Antibody Fv variants against a Camelimonas head-tail adaptor

The starting design was an antibody Fv that sat mainly against the strands of a head-tail adaptor from Camelimonas, with its light chain making most of the contacts. All structures and binding effects here were computed, and none was measured in a laboratory.

Target sequence: MNATGVNGGGSRRRRIIIEQAVDTPDGAGGFSRVWSPQAAVWASFRLIRAAPRDMADRPALAVVWSVRLRWRDDLDGTRRLRDGARIFTILGGGDPDGRKAWLDVRVEEETA

Starting design: VH: EVQLVQSGPELKKPGASVKVSCKASGYTFTSNQMNWVRQAPGQGLEWMGWINTDTGKPTYADDFKGRFVFSLDTSVSTAYLQISSLKAEDTAVYYCERRNVFDNWGQGTLVTVSS VL: DIQVTQSPSSLSASVGDRVTITCITSTDIDKLLNWYQQKPGKVPKLLISGASTLQPGVPSRFSGSGSGTDFTLTISSLQPEDVATYYCLQIWDEPLTFGQGTKVEIK

This is the structural model for those sequences.
């Protein structure tokens, strides 16, 4: 079990999984969606928005992170990021300096 | 239809050089990096490395540093593998494969090195 | 480098038999393992990606399972057309490493 740091917004690198949505026939004329692991990459996370923690119910606002990883051109809306059980939906991203060395991806963390 | 079409078989003598081509069609060439995989006769598959089709920067597995060179000509959507100072042990089928697509392989190029 | 140990190296089974092939990795790779089938004289064909995701057009008798370090490819009822060599590939980290292959034959 990997211990995570308590310092939100730090530049600590994590090994994360890039997954692809795959729709497969379910045998009843419809489709089911599964997420297929595609690659493992090193990334650093910086907190943008924390969810309120003191509410009795689930927070209304999602946790949003900025995720920096080595440049790649295959991240789009059909992909998501995963760190163990933690799921991150890609909201958008870009090449921060235009050099195709890095990619900054804004992600929303799904609540379990 | 996405295709990777490789150059034909080569028969070479030890010490010669060979350049294998892998021409891509049916997709934007720079959208996927290109892996190279070797299979010696009767042997398993061996990953050689890959080339970044956007920047041209190669990455080699340790056993393939030196005599093996990956290159590109993006104007014709083609990746190349060049092997210099050929040895008999370089006899193998060489495949190109679209990195992170997983099921898009060239047909393979047999390189035979013999006296 | 991540070592991948595939077993058995060969097997012979009858039509209809359940066949299992295993790959064990030297480090935890989550589910970043693919399975390939290669028939004699043909290019490798992807069967299973991400340990368990069956590829389009692959018969449902093929399945994959496992995570971490232990992975299994299962053919629930072996057919004559399944005669091939099967390879796993770890895609967790470079260098990417194949298992040494399992040759499956009909006895």
């Amino acid at each position: 079990m990997n211990a995570t740091g308590v310092n939100g917004g730090g530049s600590r690198r994590r090994r994360i999984i890039i997954e692809q949505a795959v729709d497969t026939p379910d045998g009843a004329g419809g489709f089911s969606r599964v997420w297929s692991p595609q690659a493992a990459v090193w990334a650093s996370f910086r907190l943008i928005r924390a969810a309120p923690r003191d509410m009795a119910d689930r927070p209304a606002l999602a946790v949003v992170w900025s995720v920096r990883l080595r440049w790649r051109d295959d991240l789009d809306g059909t992909r998501r990021l995963r760190d163990g059980a933690r799921i991150f939906t890609i909201l958008g991203g870009g090449d921060p300096d235009g050099r195709k060395a890095w990619l900054d991806v804004r992600v929303e963390e799904e609540t379990a | 239809e996405v295709q990777l079409v490789q150059s034909g078989p080569e028969l070479k003598k030890p010490g010669a050089s060979v350049k294998v081509s892998c021409k891509a069609s049916g997709y934007t060439f720079t959208s996927n990096q290109m892996n190279w995989v070797r299979q010696a006769p009767g042997q398993g598959l061996e990953w050689m490395g890959w080339i970044n089709t956007d920047t041209g920067k190669p990455t080699y597995a340790d056993d393939f540093k030196g005599r093996f060179v990956f290159s590109l000509d993006t104007s014709v959507s083609t990746a190349y593998l060049q092997i210099s100072s050929l040895k008999a042990e370089d006899t193998a089928v060489y495949y190109c494969e679209r990195r992170n697509v997983f099921d898009n392989w060239g047909q393979g190029t047999l390189v035979t090195v013999s006296s | 480098d991540i070592q991948v140990t595939q077993s058995p190296s060969s097997l012979s089974a009858s039509v209809g038999d359940r066949v299992t092939i295993t790959c064990i990795t030297s480090t935890d790779i989550d589910k970043l393992l693919n399975w390939y089938q290669q028939k004699p004289g043909k290019v490798p064909k992807l069967l299973i990606s991400g340990a368990s995701t069956l590829q389009p057009g692959v018969p449902s008798r093929f399945s994959g399972s496992g995570s971490g370090t232990d992975f299994t490819l299962t053919i629930s009822s072996l057919q004559p057309e399944d005669v091939a060599t099967y390879y796993c590939l770890q895609i967790w980290d470079e260098p990417l490493t194949f298992g040494q292959g399992t040759k499956v034959e009909i006895k």

Binder residues carry H: or L: for the heavy or light chain and are numbered sequentially along each chain. Target residues have no prefix.

L:L32 in CDR-L1 packed on I17, P37 and A39, while L:W92 in CDR-L3 lay against R15, I17 and A40 and made a backbone hydrogen bond to R15. Nearby, L:D93 formed a salt bridge with R15, and L:D30 formed one with R82 while also resting on I17. S36 had a hydrogen bond with framework residue L:S49 and contact with L:T53 in CDR-L2. From the heavy chain, H:F102 in CDR-H3 packed on Q38, and H:D54 in CDR-H2 paired with K100 while lying close to the like-charged D73.

Each variant was made from the incumbent, the best design up to that point, and compared with it.

Where H:Q33D, H:F102S, L:L32W and L:D93E were made together, predicted affinity fell sharply. H:Q33 in CDR-H1 had no steady target contact, but the other mutations removed the ring on Q38, put a much bulkier residue against I17, P37 and A39, and lengthened the acid paired with R15. The variant could not be placed confidently, so no single mutation could be blamed.

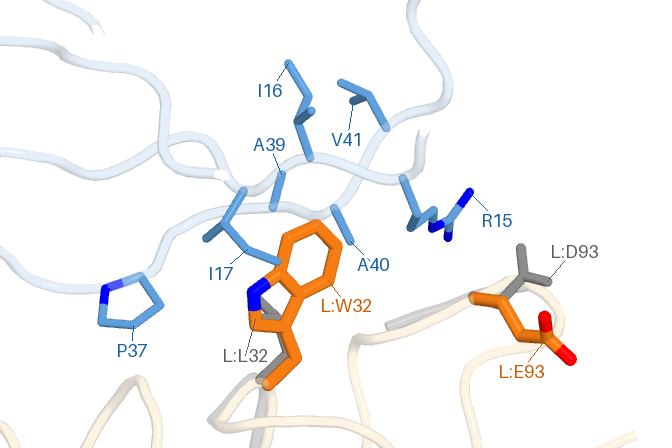
L:L32W and L:D93E near R15, I17, P37 and A39, overlaid on the incumbent's pose, with old side chains gray, new ones orange and target residues blue. Each close-up shows one of several predicted models, with close polar atoms joined by dashes; some don't hold up in repeat predictions, and the text doesn't count them.

For L:D30S, predicted binding to the target was lower. The aspartate had bridged to R82 and packed on I17, whereas the short, neutral serine made no steady contact. New contacts elsewhere, a backbone hydrogen bond from H:N100 to Q38 and packing of L:T53 on V22, did not compensate. The acid opposite R82 therefore appeared to be useful.

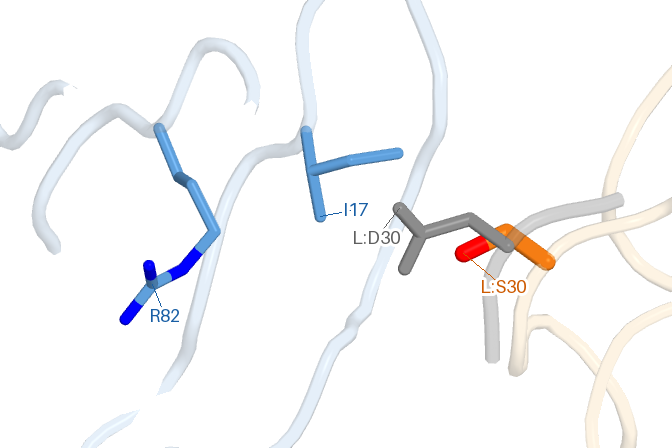
L:D30S beside I17 and R82.

H:D54S with L:G50N sent modelled binding far down against the incumbent. The serine removed a possible repulsion from D73 but also the charge that paired with K100. The asparagine added a side chain in CDR-L2 where glycine had just grazed S36 and P37. No reliable pose emerged, and either mutation could have been responsible.

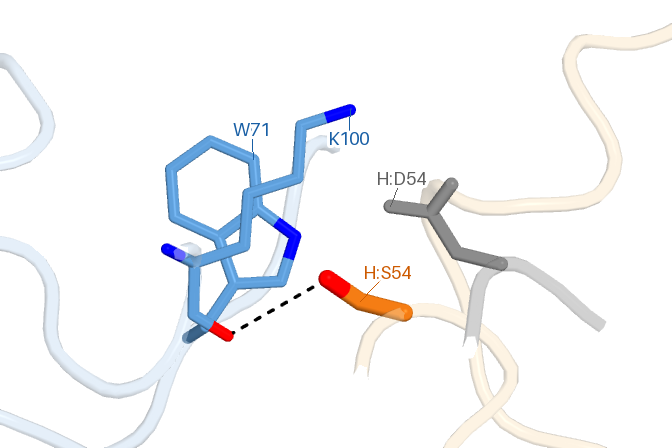
H:D54S beside W71 and K100.

In silico, the affinity of the variant combining L:I29V, L:L32F, L:W92Y and L:D93G declined steeply relative to the incumbent. L:I29 had no steady hold on the target, but the other positions covered the patch formed by R15, I17, P37, A39 and A40. Enlarging the leucine, shrinking the tryptophan and removing the acid may have disturbed that fit, though the pose was too uncertain to show how.

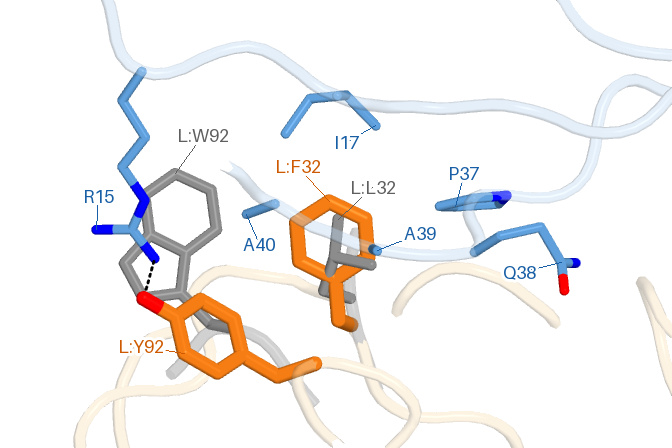
L:L32F and L:W92Y among R15, I17, P37, Q38, A39 and A40.

The predicted affinity of the variant carrying H:F102Q, L:K31F, L:G50F and L:D93W decreased greatly. It gave up the ring on Q38 and the charge opposite R15, and added aromatic bulk at L:K31 in CDR-L1 and at L:G50, both of which had only brushed the target around P37. Crowding was plausible, but there was no dependable pose in which to check it.

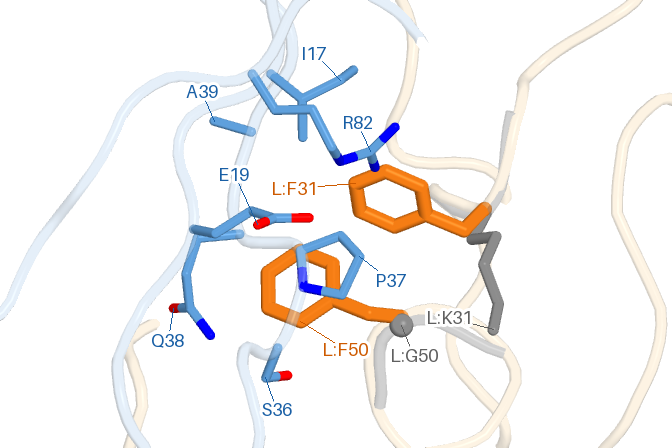
L:G50F and L:K31F near S36, P37 and R82, overlaid on the incumbent's pose.

Where H:N100Y and L:T53V were made, predicted affinity climbed. The CDR-H3 asparagine had only skimmed Q38, R72 and D74, whereas tyrosine reached far enough to pack on Q38, A39 and R72. Valine, similar in shape to threonine but with a methyl in place of the hydroxyl, kept the S36 contact and added V22 and V34, a nonpolar pair suited to it. Either mutation or both could have supplied the gain. They were carried forward together in the new incumbent.

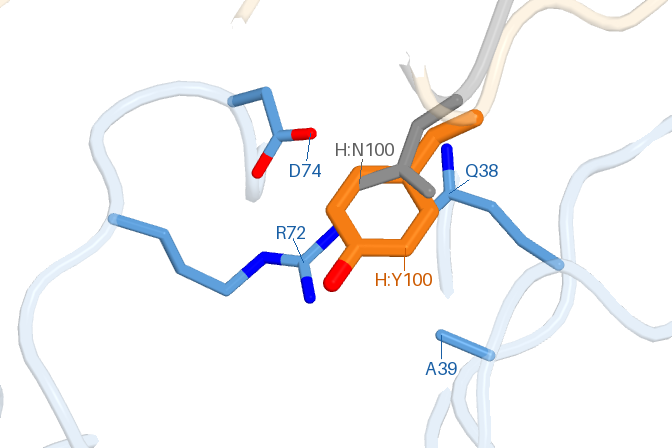
H:N100Y beside Q38, A39, R72 and D74.

For H:S31T with L:V53A, computed binding was lower. In CDR-H1, threonine packed on D73, which serine had scarcely reached, and L:D30 registered packing on I17. Alanine, however, gave up the valine's hold on V22, V34 and S36, leaving only a faint touch on V34. That loss was the likelier cause, although the mutations were not separated.

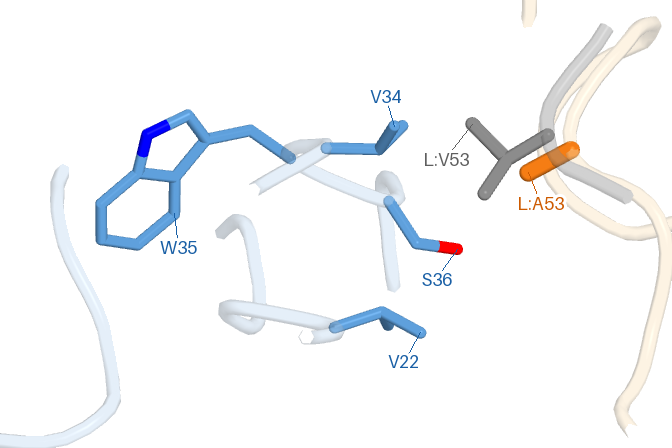
L:V53A beside V22, V34, W35 and S36.

L:G50Y alone put predicted binding far below the incumbent's, and the complex could no longer be modelled with confidence. Glycine's light contact with S36 and P37 evidently did not mean there was space to fill. The loop may have passed too close to the strand to admit a large side chain, or needed glycine's backbone freedom. Either would also fit the earlier variants with asparagine or phenylalanine here.

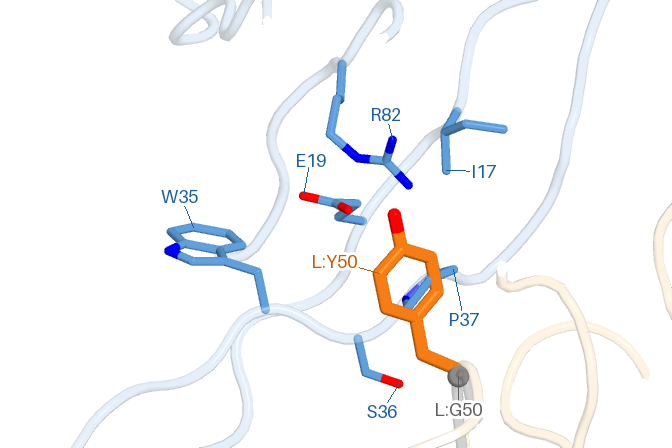
L:G50Y near W35, S36 and P37, overlaid on the incumbent's pose.

In silico, the H:F102L variant's affinity declined relative to the incumbent. Phenylalanine had packed on Q38, while leucine lost that contact and only grazed Q20 and V22. Hydrophobicity alone seemed insufficient, perhaps because a flat ring lay better against the glutamine.

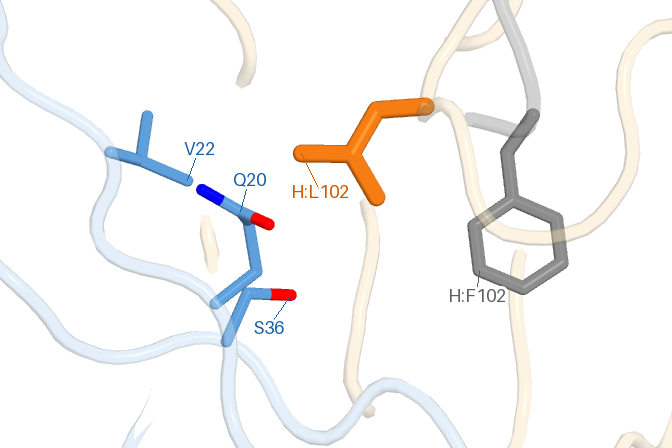
H:F102L near Q20, V22 and S36, with the incumbent overlaid on the variant's pose.

With H:F102Y, L:D28I, L:K31S and L:L32E, predicted affinity decreased sharply. The tyrosine kept a ring at the position facing Q38, L:D28 in CDR-L1 had no steady contact, and L:K31 had very little. Glutamate was the most obvious suspect, since it put a charge where leucine by then packed on the nonpolar I17, P37, A39 and A40. Without a trustworthy pose, that remained a guess.

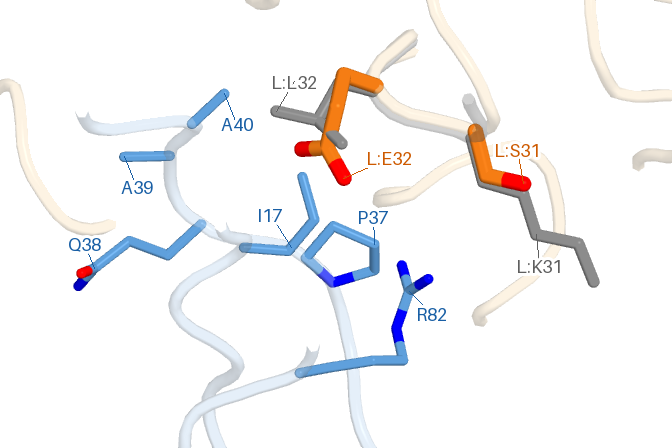
L:L32E and L:K31S near I17, P37, A39, A40 and R82, overlaid on the incumbent's pose.

Where L:D93N was made, predicted affinity was roughly preserved. The salt bridge with R15 became a hydrogen bond from a neutral side chain of similar size, suggesting that a polar partner was enough for this arginine. The incumbent kept its aspartate.

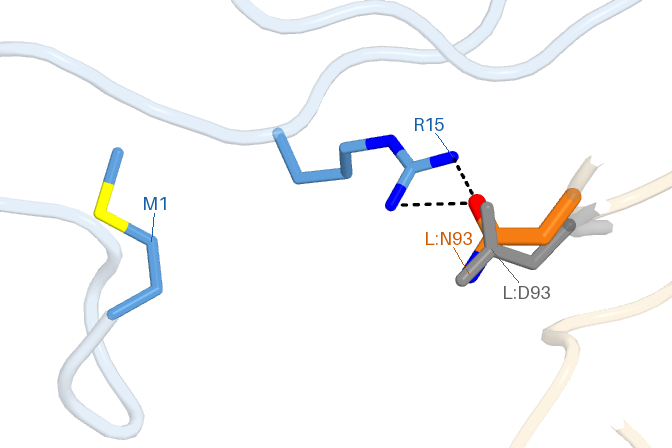
L:D93N beside M1 and R15.

For H:F102V, L:D28R, L:K31P and L:D93M together, modelled binding was much lower, with no convincing pose. The variant lost both the ring on Q38 and the polar side chain facing R15. It also reversed a charge and introduced a proline in CDR-L1, at positions with little or no target contact. These effects could not be disentangled.

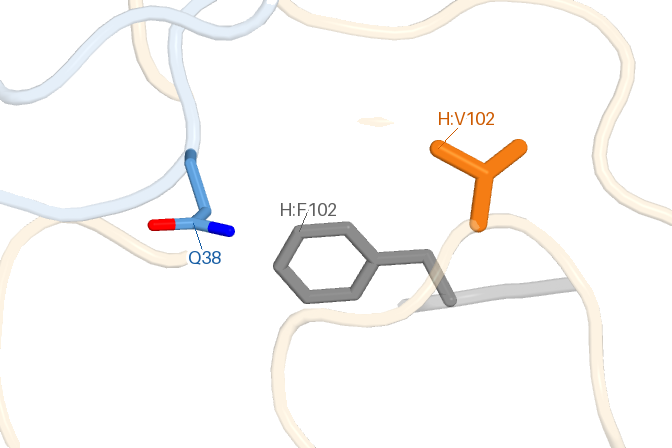
H:F102V beside Q38, overlaid on the incumbent's pose.

L:I91F moved predicted binding up against the incumbent. The CDR-L3 isoleucine had packed only on Q38, and phenylalanine kept that contact while extending onto P37. Aromatic rings often sit well against proline, and the broader nonpolar surface probably explained the gain. This variant became the incumbent.

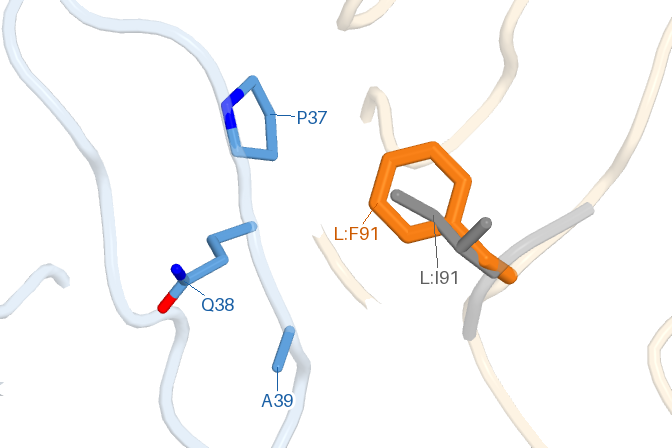
L:I91F beside P37, Q38 and A39.

In silico, the L:L32V variant's affinity was about on par with the incumbent's. The shorter valine held I17 and P37 but no longer packed on A39 or A40, while L:D30 made contact with I17. The reach to the alanines appeared dispensable, but with no clear gain the leucine stayed.

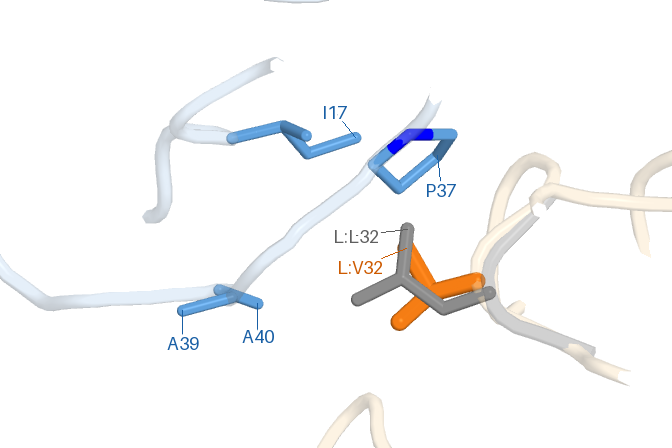
L:L32V beside I17, P37, A39 and A40.

The predicted affinity of the variant with H:Y100D and L:F91H decreased greatly. Tyrosine had packed on Q38 and A39, and phenylalanine on P37 and Q38. Aspartate only brushed the former pair, histidine barely reached Q38, and L:V53 also lost its packing on V34. Smaller, more polar residues apparently left this stretch of strand poorly covered, though the share of each mutation was unknown.

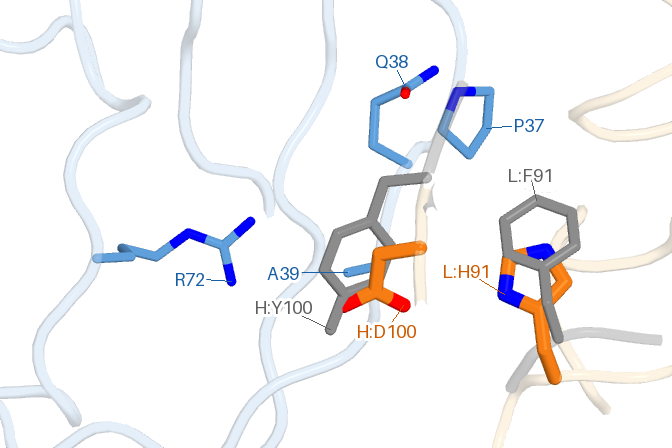
H:Y100D and L:F91H around P37, Q38, A39 and R72.

Where H:V101P, L:K31T, L:L32V and L:E94T were made, predicted affinity rose. In CDR-H3, proline made a backbone hydrogen bond to Q20 where valine had no steady contact. L:T31 hydrogen-bonded to R82, replacing a lysine that had grazed P37 and would have carried the same charge as the arginine. L:V32 again packed on I17 and P37, and position L:94 in CDR-L3 had no steady contact before or after. Elsewhere, H:D54 gained a hydrogen bond to W71 while sitting close to D73, H:R99 bonded to the backbone of Q38, and H:Y100 lost its packing on A39. Since L:L32V alone had been neutral, the added hydrogen bonds were a plausible source of the gain, but no single mutation could be credited. All were kept.

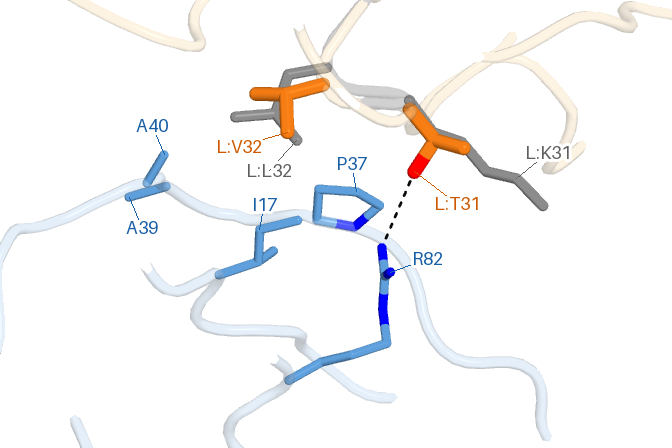
L:L32V and L:K31T near I17, P37, A39, A40 and R82.

That variant was the best design overall, carrying H:N100Y, H:V101P, L:K31T, L:L32V, L:T53V, L:I91F and L:E94T. Its interface was modelled with confidence, and its predicted binding was far better than that of the starting design.

Final design: VH: EVQLVQSGPELKKPGASVKVSCKASGYTFTSNQMNWVRQAPGQGLEWMGWINTDTGKPTYADDFKGRFVFSLDTSVSTAYLQISSLKAEDTAVYYCERRYPFDNWGQGTLVTVSS VL: DIQVTQSPSSLSASVGDRVTITCITSTDIDTVLNWYQQKPGKVPKLLISGASVLQPGVPSRFSGSGSGTDFTLTISSLQPEDVATYYCLQFWDTPLTFGQGTKVEIK

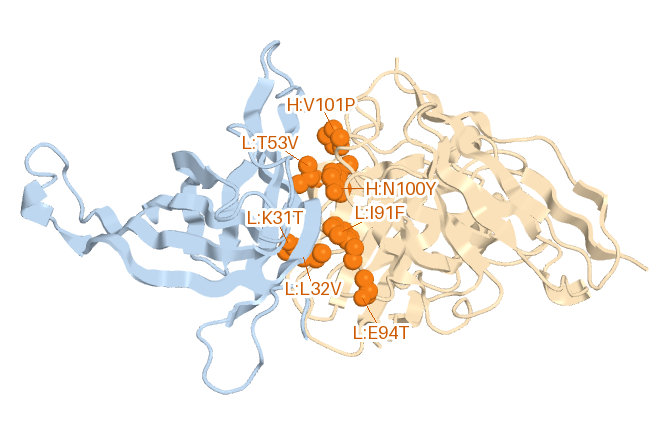
The final complex, with the target pale blue, the binder pale orange and side chains that differ from the start as orange spheres.

The predictions favored close coverage of the target strand from S36 to A40, together with neighboring I17. That meant aromatic residues at L:91 and H:100 around P37, Q38 and A39, leucine or valine at L:32 against I17 and P37, and valine at L:53 over V22, V34 and S36. L:W92 on R15, I17 and A40 and L:S49 at S36 persisted, though neither was tested alone. Phenylalanine was preferred to leucine at H:102, even though it was not among the final design's steady contacts.

Around that core, the predictions favored polar partners for the target's basic residues: aspartate at L:30 for R82, and aspartate or asparagine at L:93 for R15. The best design also had threonine at L:31 for R82, aspartate at H:54 for K100 and W71, and proline at H:101 by Q20, none of whose contributions was isolated.

The clearest things to avoid were bulk in place of L:G50 and loss of the acid at L:30. Aromatic or charged residues at L:32, alanine at L:53, and smaller polar replacements for H:Y100 and L:F91 were also associated with weaker predicted binding, but only in combination with other mutations.